User: The target is a protein from Eubacteriales with eight pentapeptide repeats, and the binder is a helical minibinder of 80 residues.

Target: MISGRLNLIGADIKKVNLVGEYLSGALLIASDLRGVSLIGTDLIGADLRDADLRGANLRESIFITQAQINSAKGDISTVIPTSIVRPSHWIE

Starting binder: QYNSEGVTREEFERILEEGLEDYEAKAKENPDDEVVKDIVKQFKLAIKQVKKAAKDPKYKPYETEEFYQFKLEKLKEFLQ

What is the site like?

Expert: It consists largely of loops, with hydrophobic I44, I62 and F63, aromatic Y22, acidic E21 and D42, and several glycines that leave the target's backbone accessible. Every structure and binding outcome here is a computational prediction rather than a measurement. Each step mutates the baseline, the best binder up to that point.

User: What does Q42->R + F67->I + E77->I do, in helices 2 and 4?

Expert: It gives a far poorer predicted binder, with no reliable placement on the target. In the baseline, binder Q42 rests on target F63 and hydrogen-bonds to its backbone, binder F67 covers target I2 and S24, and binder E77 has no lasting contact. Losing the glutamine's bond or the flat ring could matter, but the effects cannot be separated.

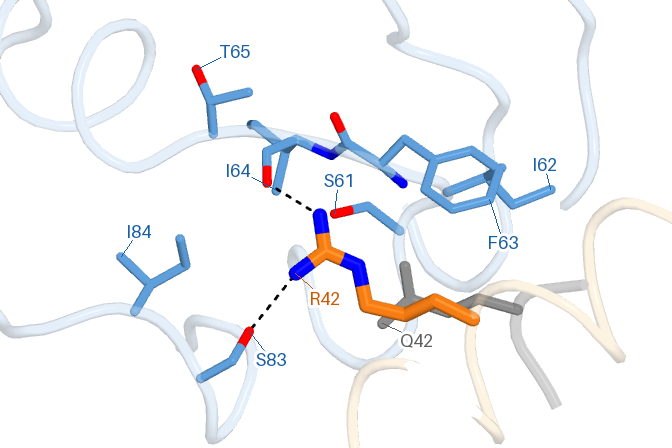
Q42->R near target I62, F63 and I64, with the old side chain gray, the new one orange and target residues blue. Here and below, any dashes link polar atoms that lie close in one sampled model; the text counts only contacts that most of the models share.

User: And F12->Y + E21->K in the binder's helix 1, with Q49->K in helix 2?

Expert: This is a better predicted binder, and all three mutations enter the baseline. Binder K49 stays against target I62 but hydrogen-bonds to the backbone of target G40, where the glutamine reached G20. Lysine plausibly suits this spot, with a greasy stem and a tip that can donate to backbone oxygen. Binder Y12 grazes target I44, and binder K21 makes no regular contact. No single mutation can take the credit.

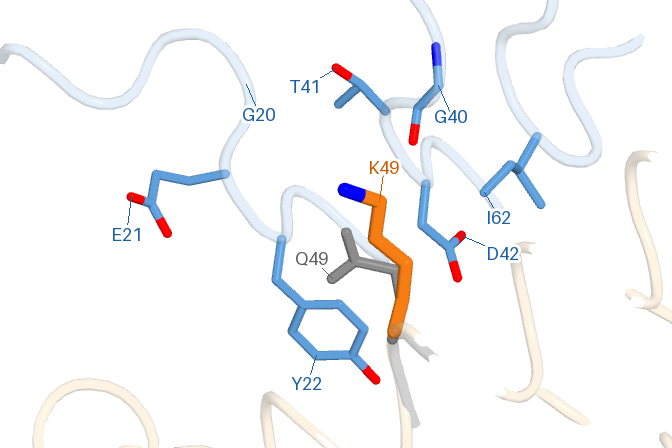
Q49->K among target G20, G40 and I62.

User: What about F43->E in helix 2, with E66->T + F70->M in helix 4?

Expert: The variant is much less likely to bind, by the model, and its position is uncertain. Binder F43 normally meets target F63, binder F70 lies over target I2, R5 and G45, and binder E66 only brushes the target. Putting a charge beside F63 is a plausible cause, though a second ring is removed too.

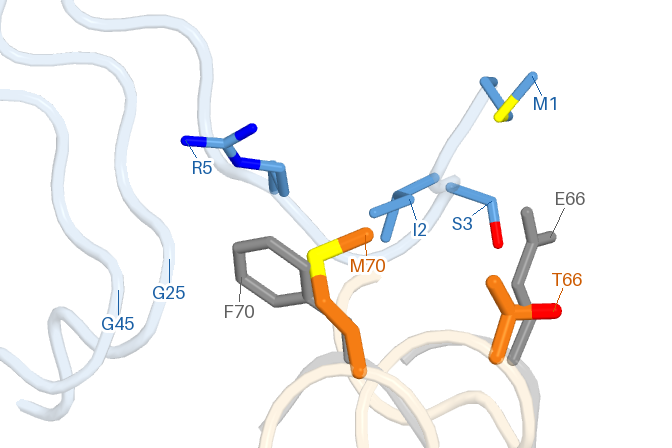
F70->M and E66->T laid onto the baseline pose, near target I2, S3, R5 and G45.

User: How does K58->Y in helix 3 fare with E66->Y + K74->F in helix 4?

Expert: Predicted binding is far poorer. Binder position 58 loses its salt bridge to target E21, and neither new tyrosine settles against the target. Binder F74 covers target I44 and G45 as the lysine did, so the ring reaches nothing new. Binder K49 also loses its bond to target G40, suggesting a wider shift.

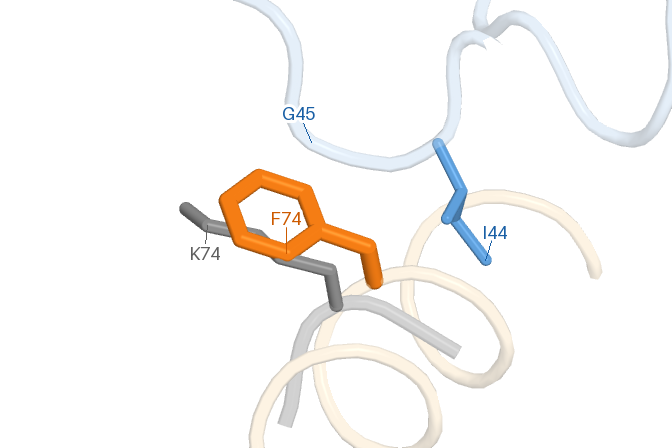
K74->F beside target I44 and G45.

User: What if the combination is F43->E + F70->M + L75->F?

Expert: The model rates it far less likely to bind and finds no dependable pose. Binder L75, in helix 4, normally fits against target I44 and F63, where a ring might be crowded. However, the other two mutations also appeared in an earlier poor variant, so this says little about F75 itself.

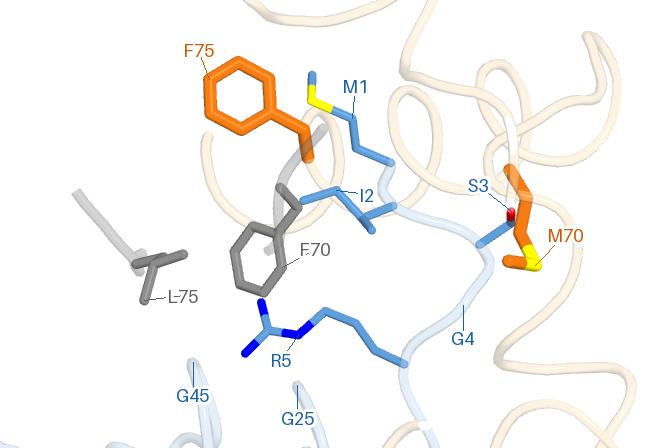
L75->F and F70->M laid onto the baseline pose, with target I2, R5 and G45.

User: Next is F43->M + K58->E + Y68->E, across helices 2, 3 and 4.

Expert: That makes a much poorer predicted binder, with no trustworthy arrangement. The mutations remove the binder's ring beside target F63, its lysine paired with target E21, and a tyrosine skimming target Y22. Methionine is hydrophobic, but may not replace an aromatic face. Its own share of the loss is unknown.

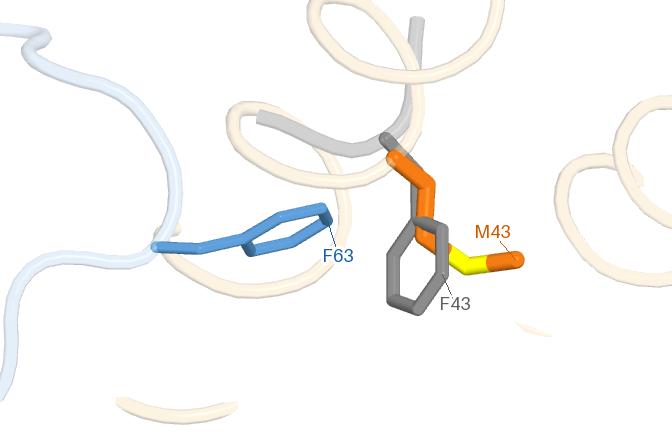
F43->M laid onto the baseline pose beside target F63.

User: And L45->F + A46->I in helix 2, plus E66->A?

Expert: Binding becomes far less likely, by the model, and the complex is poorly defined. In the baseline, binder L45 touches target I62 and binder A46 touches target F63. Both grow, so crowding is a reasonable guess: an alanine in contact with a ring may have little room to spare.

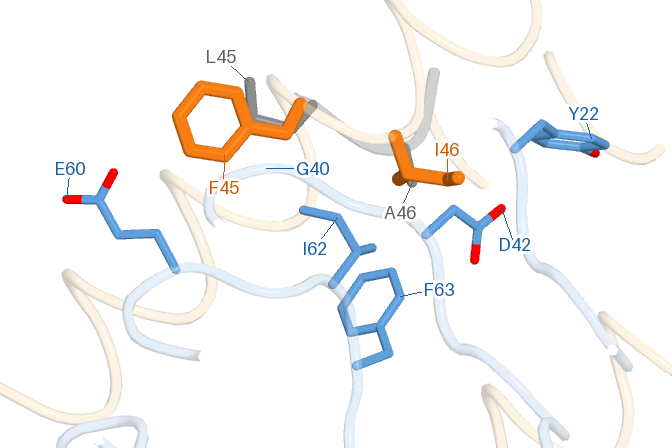
A46->I and L45->F near target I62 and F63.

User: What does D38->E do alone, in helix 2?

Expert: It is about as likely to bind as the baseline, by the model, and is not kept. Either acid rests against target T82, so the extra carbon preserves both charge and contact.

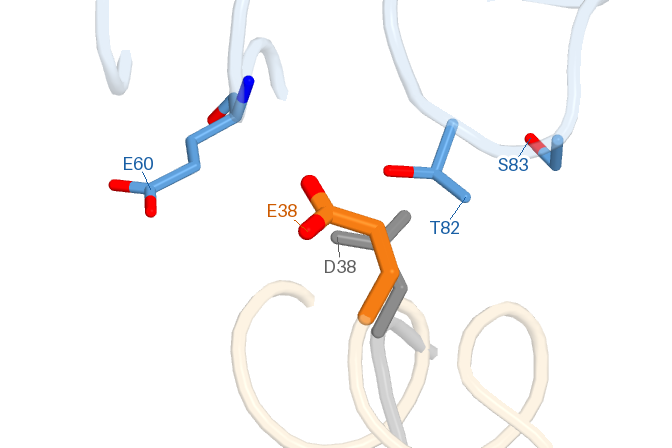
D38->E near target E60, T82 and S83.

User: How about K58->E + Y62->M, both in helix 3?

Expert: The pair yields a better predicted binder and becomes the baseline. Binder M62 keeps the tyrosine's contacts with target G4 and L6 and adds target Y22, perhaps because a flexible chain follows this surface more closely. Binder E58 gives up the salt bridge to target E21, and binder K71 loses a hydrogen bond to target Y22. Neither bond appears essential, though the gain belongs to the two mutations together.

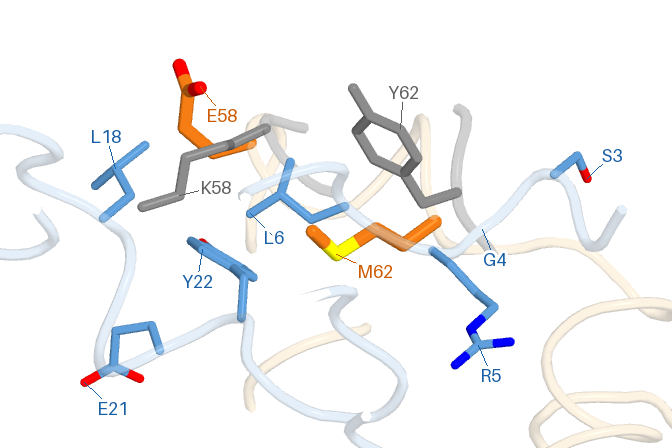
Y62->M and K58->E near target G4, L6, E21 and Y22.

User: What follows from Y59->L in helix 3 with F67->Y in helix 4?

Expert: A poorer predicted binder. Binder L59 still meets target Y22, as the tyrosine did. Binder F67 spanned target G4, R5 and S24, but Y67 retains only S24, so the added hydroxyl may displace the ring.

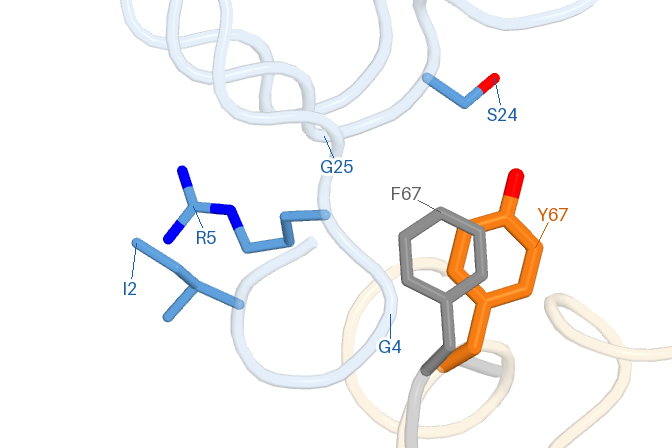
F67->Y near target G4, R5 and S24.

User: And F67->Y by itself?

Expert: This is much less likely to bind, by the model. The tyrosine only skims target G4 and S24, and binder E66 loses contact with target I2. That isolates the hydroxyl as costly, probably because the ring sits too close to the target's backbone to accommodate it. The previous loss was milder, so Y59->L may partly compensate, though the contacts do not show how.

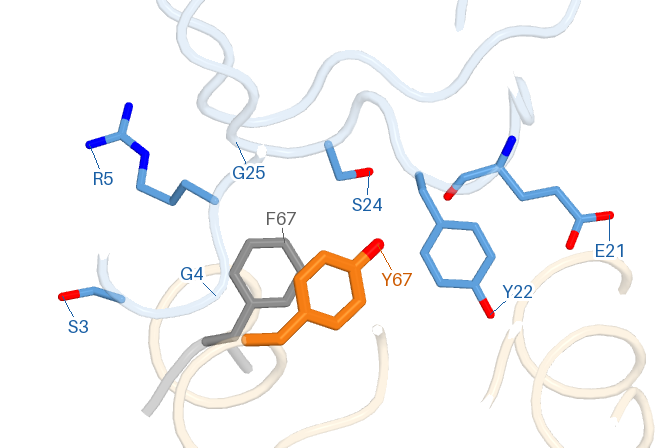
F67->Y alone, with target G4, R5, Y22 and S24.

User: What happens with M62->P + F67->D?

Expert: The result is a far poorer predicted binder. Binder P62 leaves target G4 and L6 and hardly reaches Y22, while binder D67 has no stable contact. Proline may distort helix 3, and a short acid cannot cover what the ring did. New hydrogen bonds from binder D38 and Q42 to target S83 do not make up the loss.

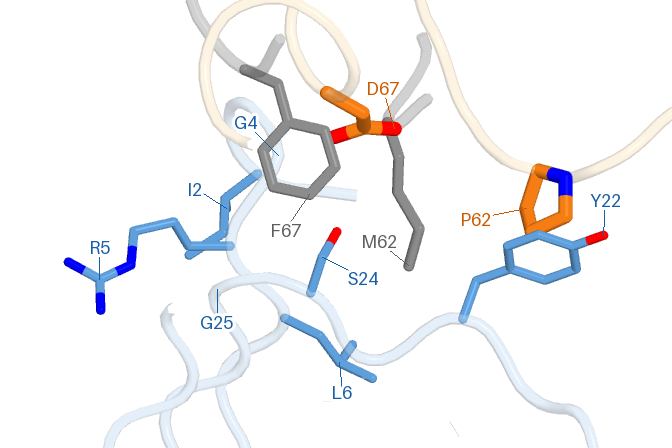
F67->D and M62->P near target G4, L6, Y22 and S24.

User: What about T64->I, in the binder's loop between helices 3 and 4?

Expert: By the model, it is far less likely to bind. Both side chains just graze target S3, so the local contact does not explain this. Threonine's hydroxyl may help shape the loop and position helix 4, where binder F78 now loses target T65, but that is an inference.

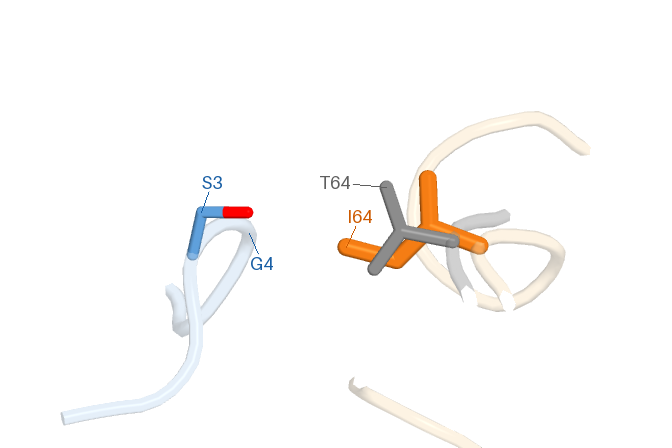
T64->I near target S3 and G4.

User: And A46->E + F78->E, in helices 2 and 4?

Expert: Predicted binding is much poorer, and no convincing complex forms. Both binder residues normally touch target F63, and F78 also reaches target T65. Acids around a hydrophobic ring would probably lose contact with water while gaining no charged partner. Either or both could be responsible.

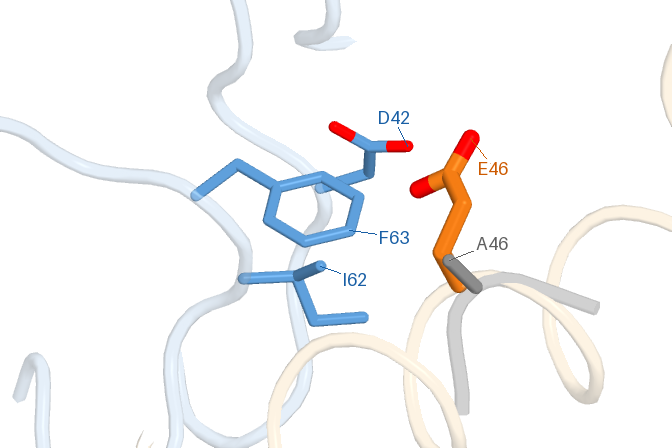
A46->E laid onto the baseline pose near target D42, I62 and F63.

User: How does L75->I fare?

Expert: It is a poorer predicted binder. Binder I75 still meets target I44 and F63, but binder L16 loses F63 and several outlying contacts shift. Isoleucine branches closer to the backbone than leucine, which may unsettle the group around that ring.

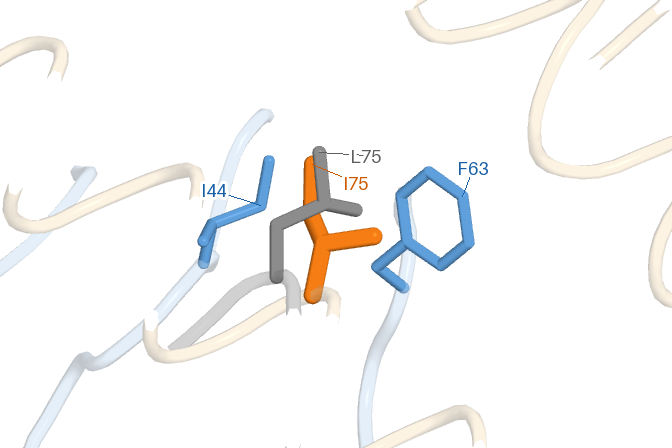
L75->I beside target I44 and F63.

User: What about F67->R + F70->Y + L75->Y, all in helix 4?

Expert: The model makes this one far less likely to bind and cannot place it with confidence. The binder's original residues cover target G4 and S24, R5 and G45, and I44 and F63, respectively. Each replacement brings a polar group to a nonpolar side chain's place, and binder R67 may also be repelled by target R5. Their separate costs are unknown.

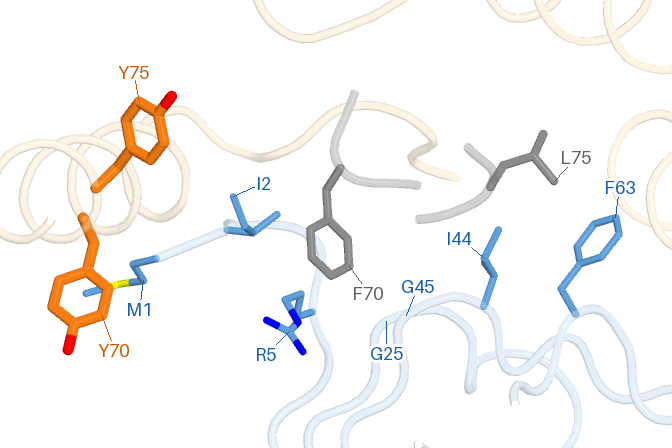
L75->Y and F70->Y laid onto the baseline pose, near target R5, I44, G45 and F63.

User: And P61->K, in helix 3?

Expert: It is more likely to bind, by the model, and joins the baseline. The proline only brushed target G4, and the lysine has no persistent target contact, so the contacts do not explain the gain. Restoring a backbone NH might steady the helix that carries binder M62.

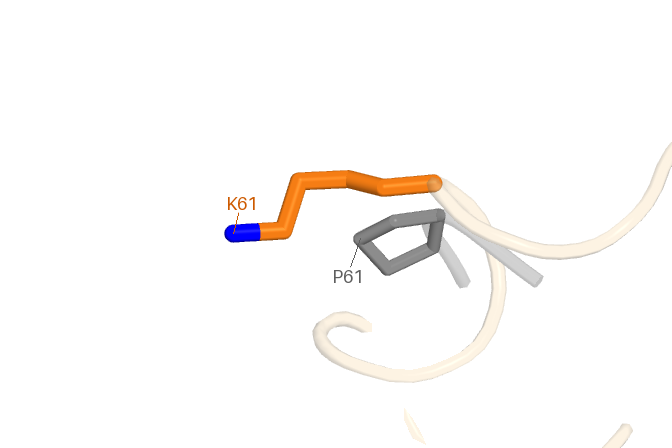
P61->K, with no target residue close enough to be drawn.

User: What does L16->I do, in helix 1?

Expert: It produces a much poorer predicted binder. Binder L16 reaches target F63 and I16 does not, while binder F67 also loses target R5. As at position 75, side-chain shape seems to matter even when size and hydrophobicity are matched.

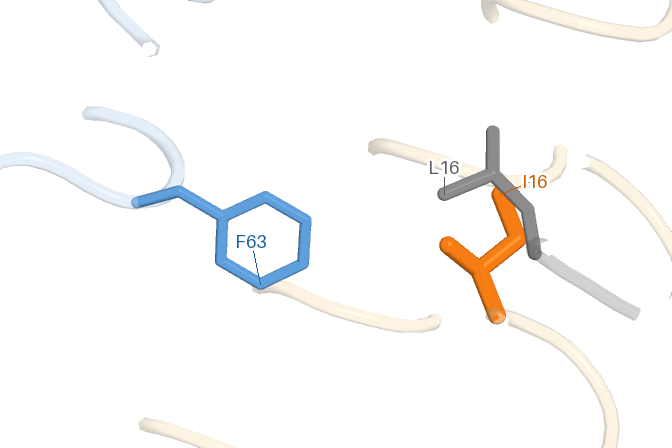
L16->I beside target F63.

User: Which design is best overall?

Expert: The one carrying F12->Y + E21->K + Q49->K + K58->E + P61->K + Y62->M. It is a far better predicted binder than the start, with a confidently modelled interface.

Final binder: QYNSEGVTREEYERILEEGLKDYEAKAKENPDDEVVKDIVKQFKLAIKKVKKAAKDPEYKKMETEEFYQFKLEKLKEFLQ

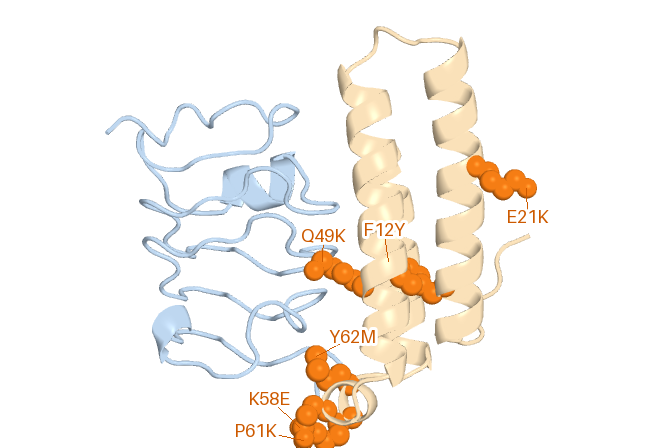
The final complex, with the target pale blue, the binder pale orange and side chains that differ from the start as orange spheres.

User: What does this target want from a binder?

Expert: The predictions favor a close hydrophobic fit around target F63, formed by binder L16, F43, A46, L75 and F78, with binder Q42 bonding to its backbone. Single mutations support leucine over isoleucine at 16 and 75. The case for rings at 43 and 78 and a small residue at 46 rests on combined mutations.

On the other side, they favor phenylalanine at binder 67 over target G4, R5 and S24, with F70 alongside and M62 and Y59 against target Y22. Binder K49, K71 and K74 lay their stems on target I62 or I44, with K49 also bonding to target G40 and K71 to target S24. In the final model, binder K52 pairs with target E21 and binder D56 bonds to target Y22. Just off the interface, lysine is preferred to proline at binder 61, and threonine to isoleucine at 64.

The predictions argue against a hydroxyl on the ring at binder 67 and, less directly, against acids around target F63 or extra bulk at binder 45 and 46.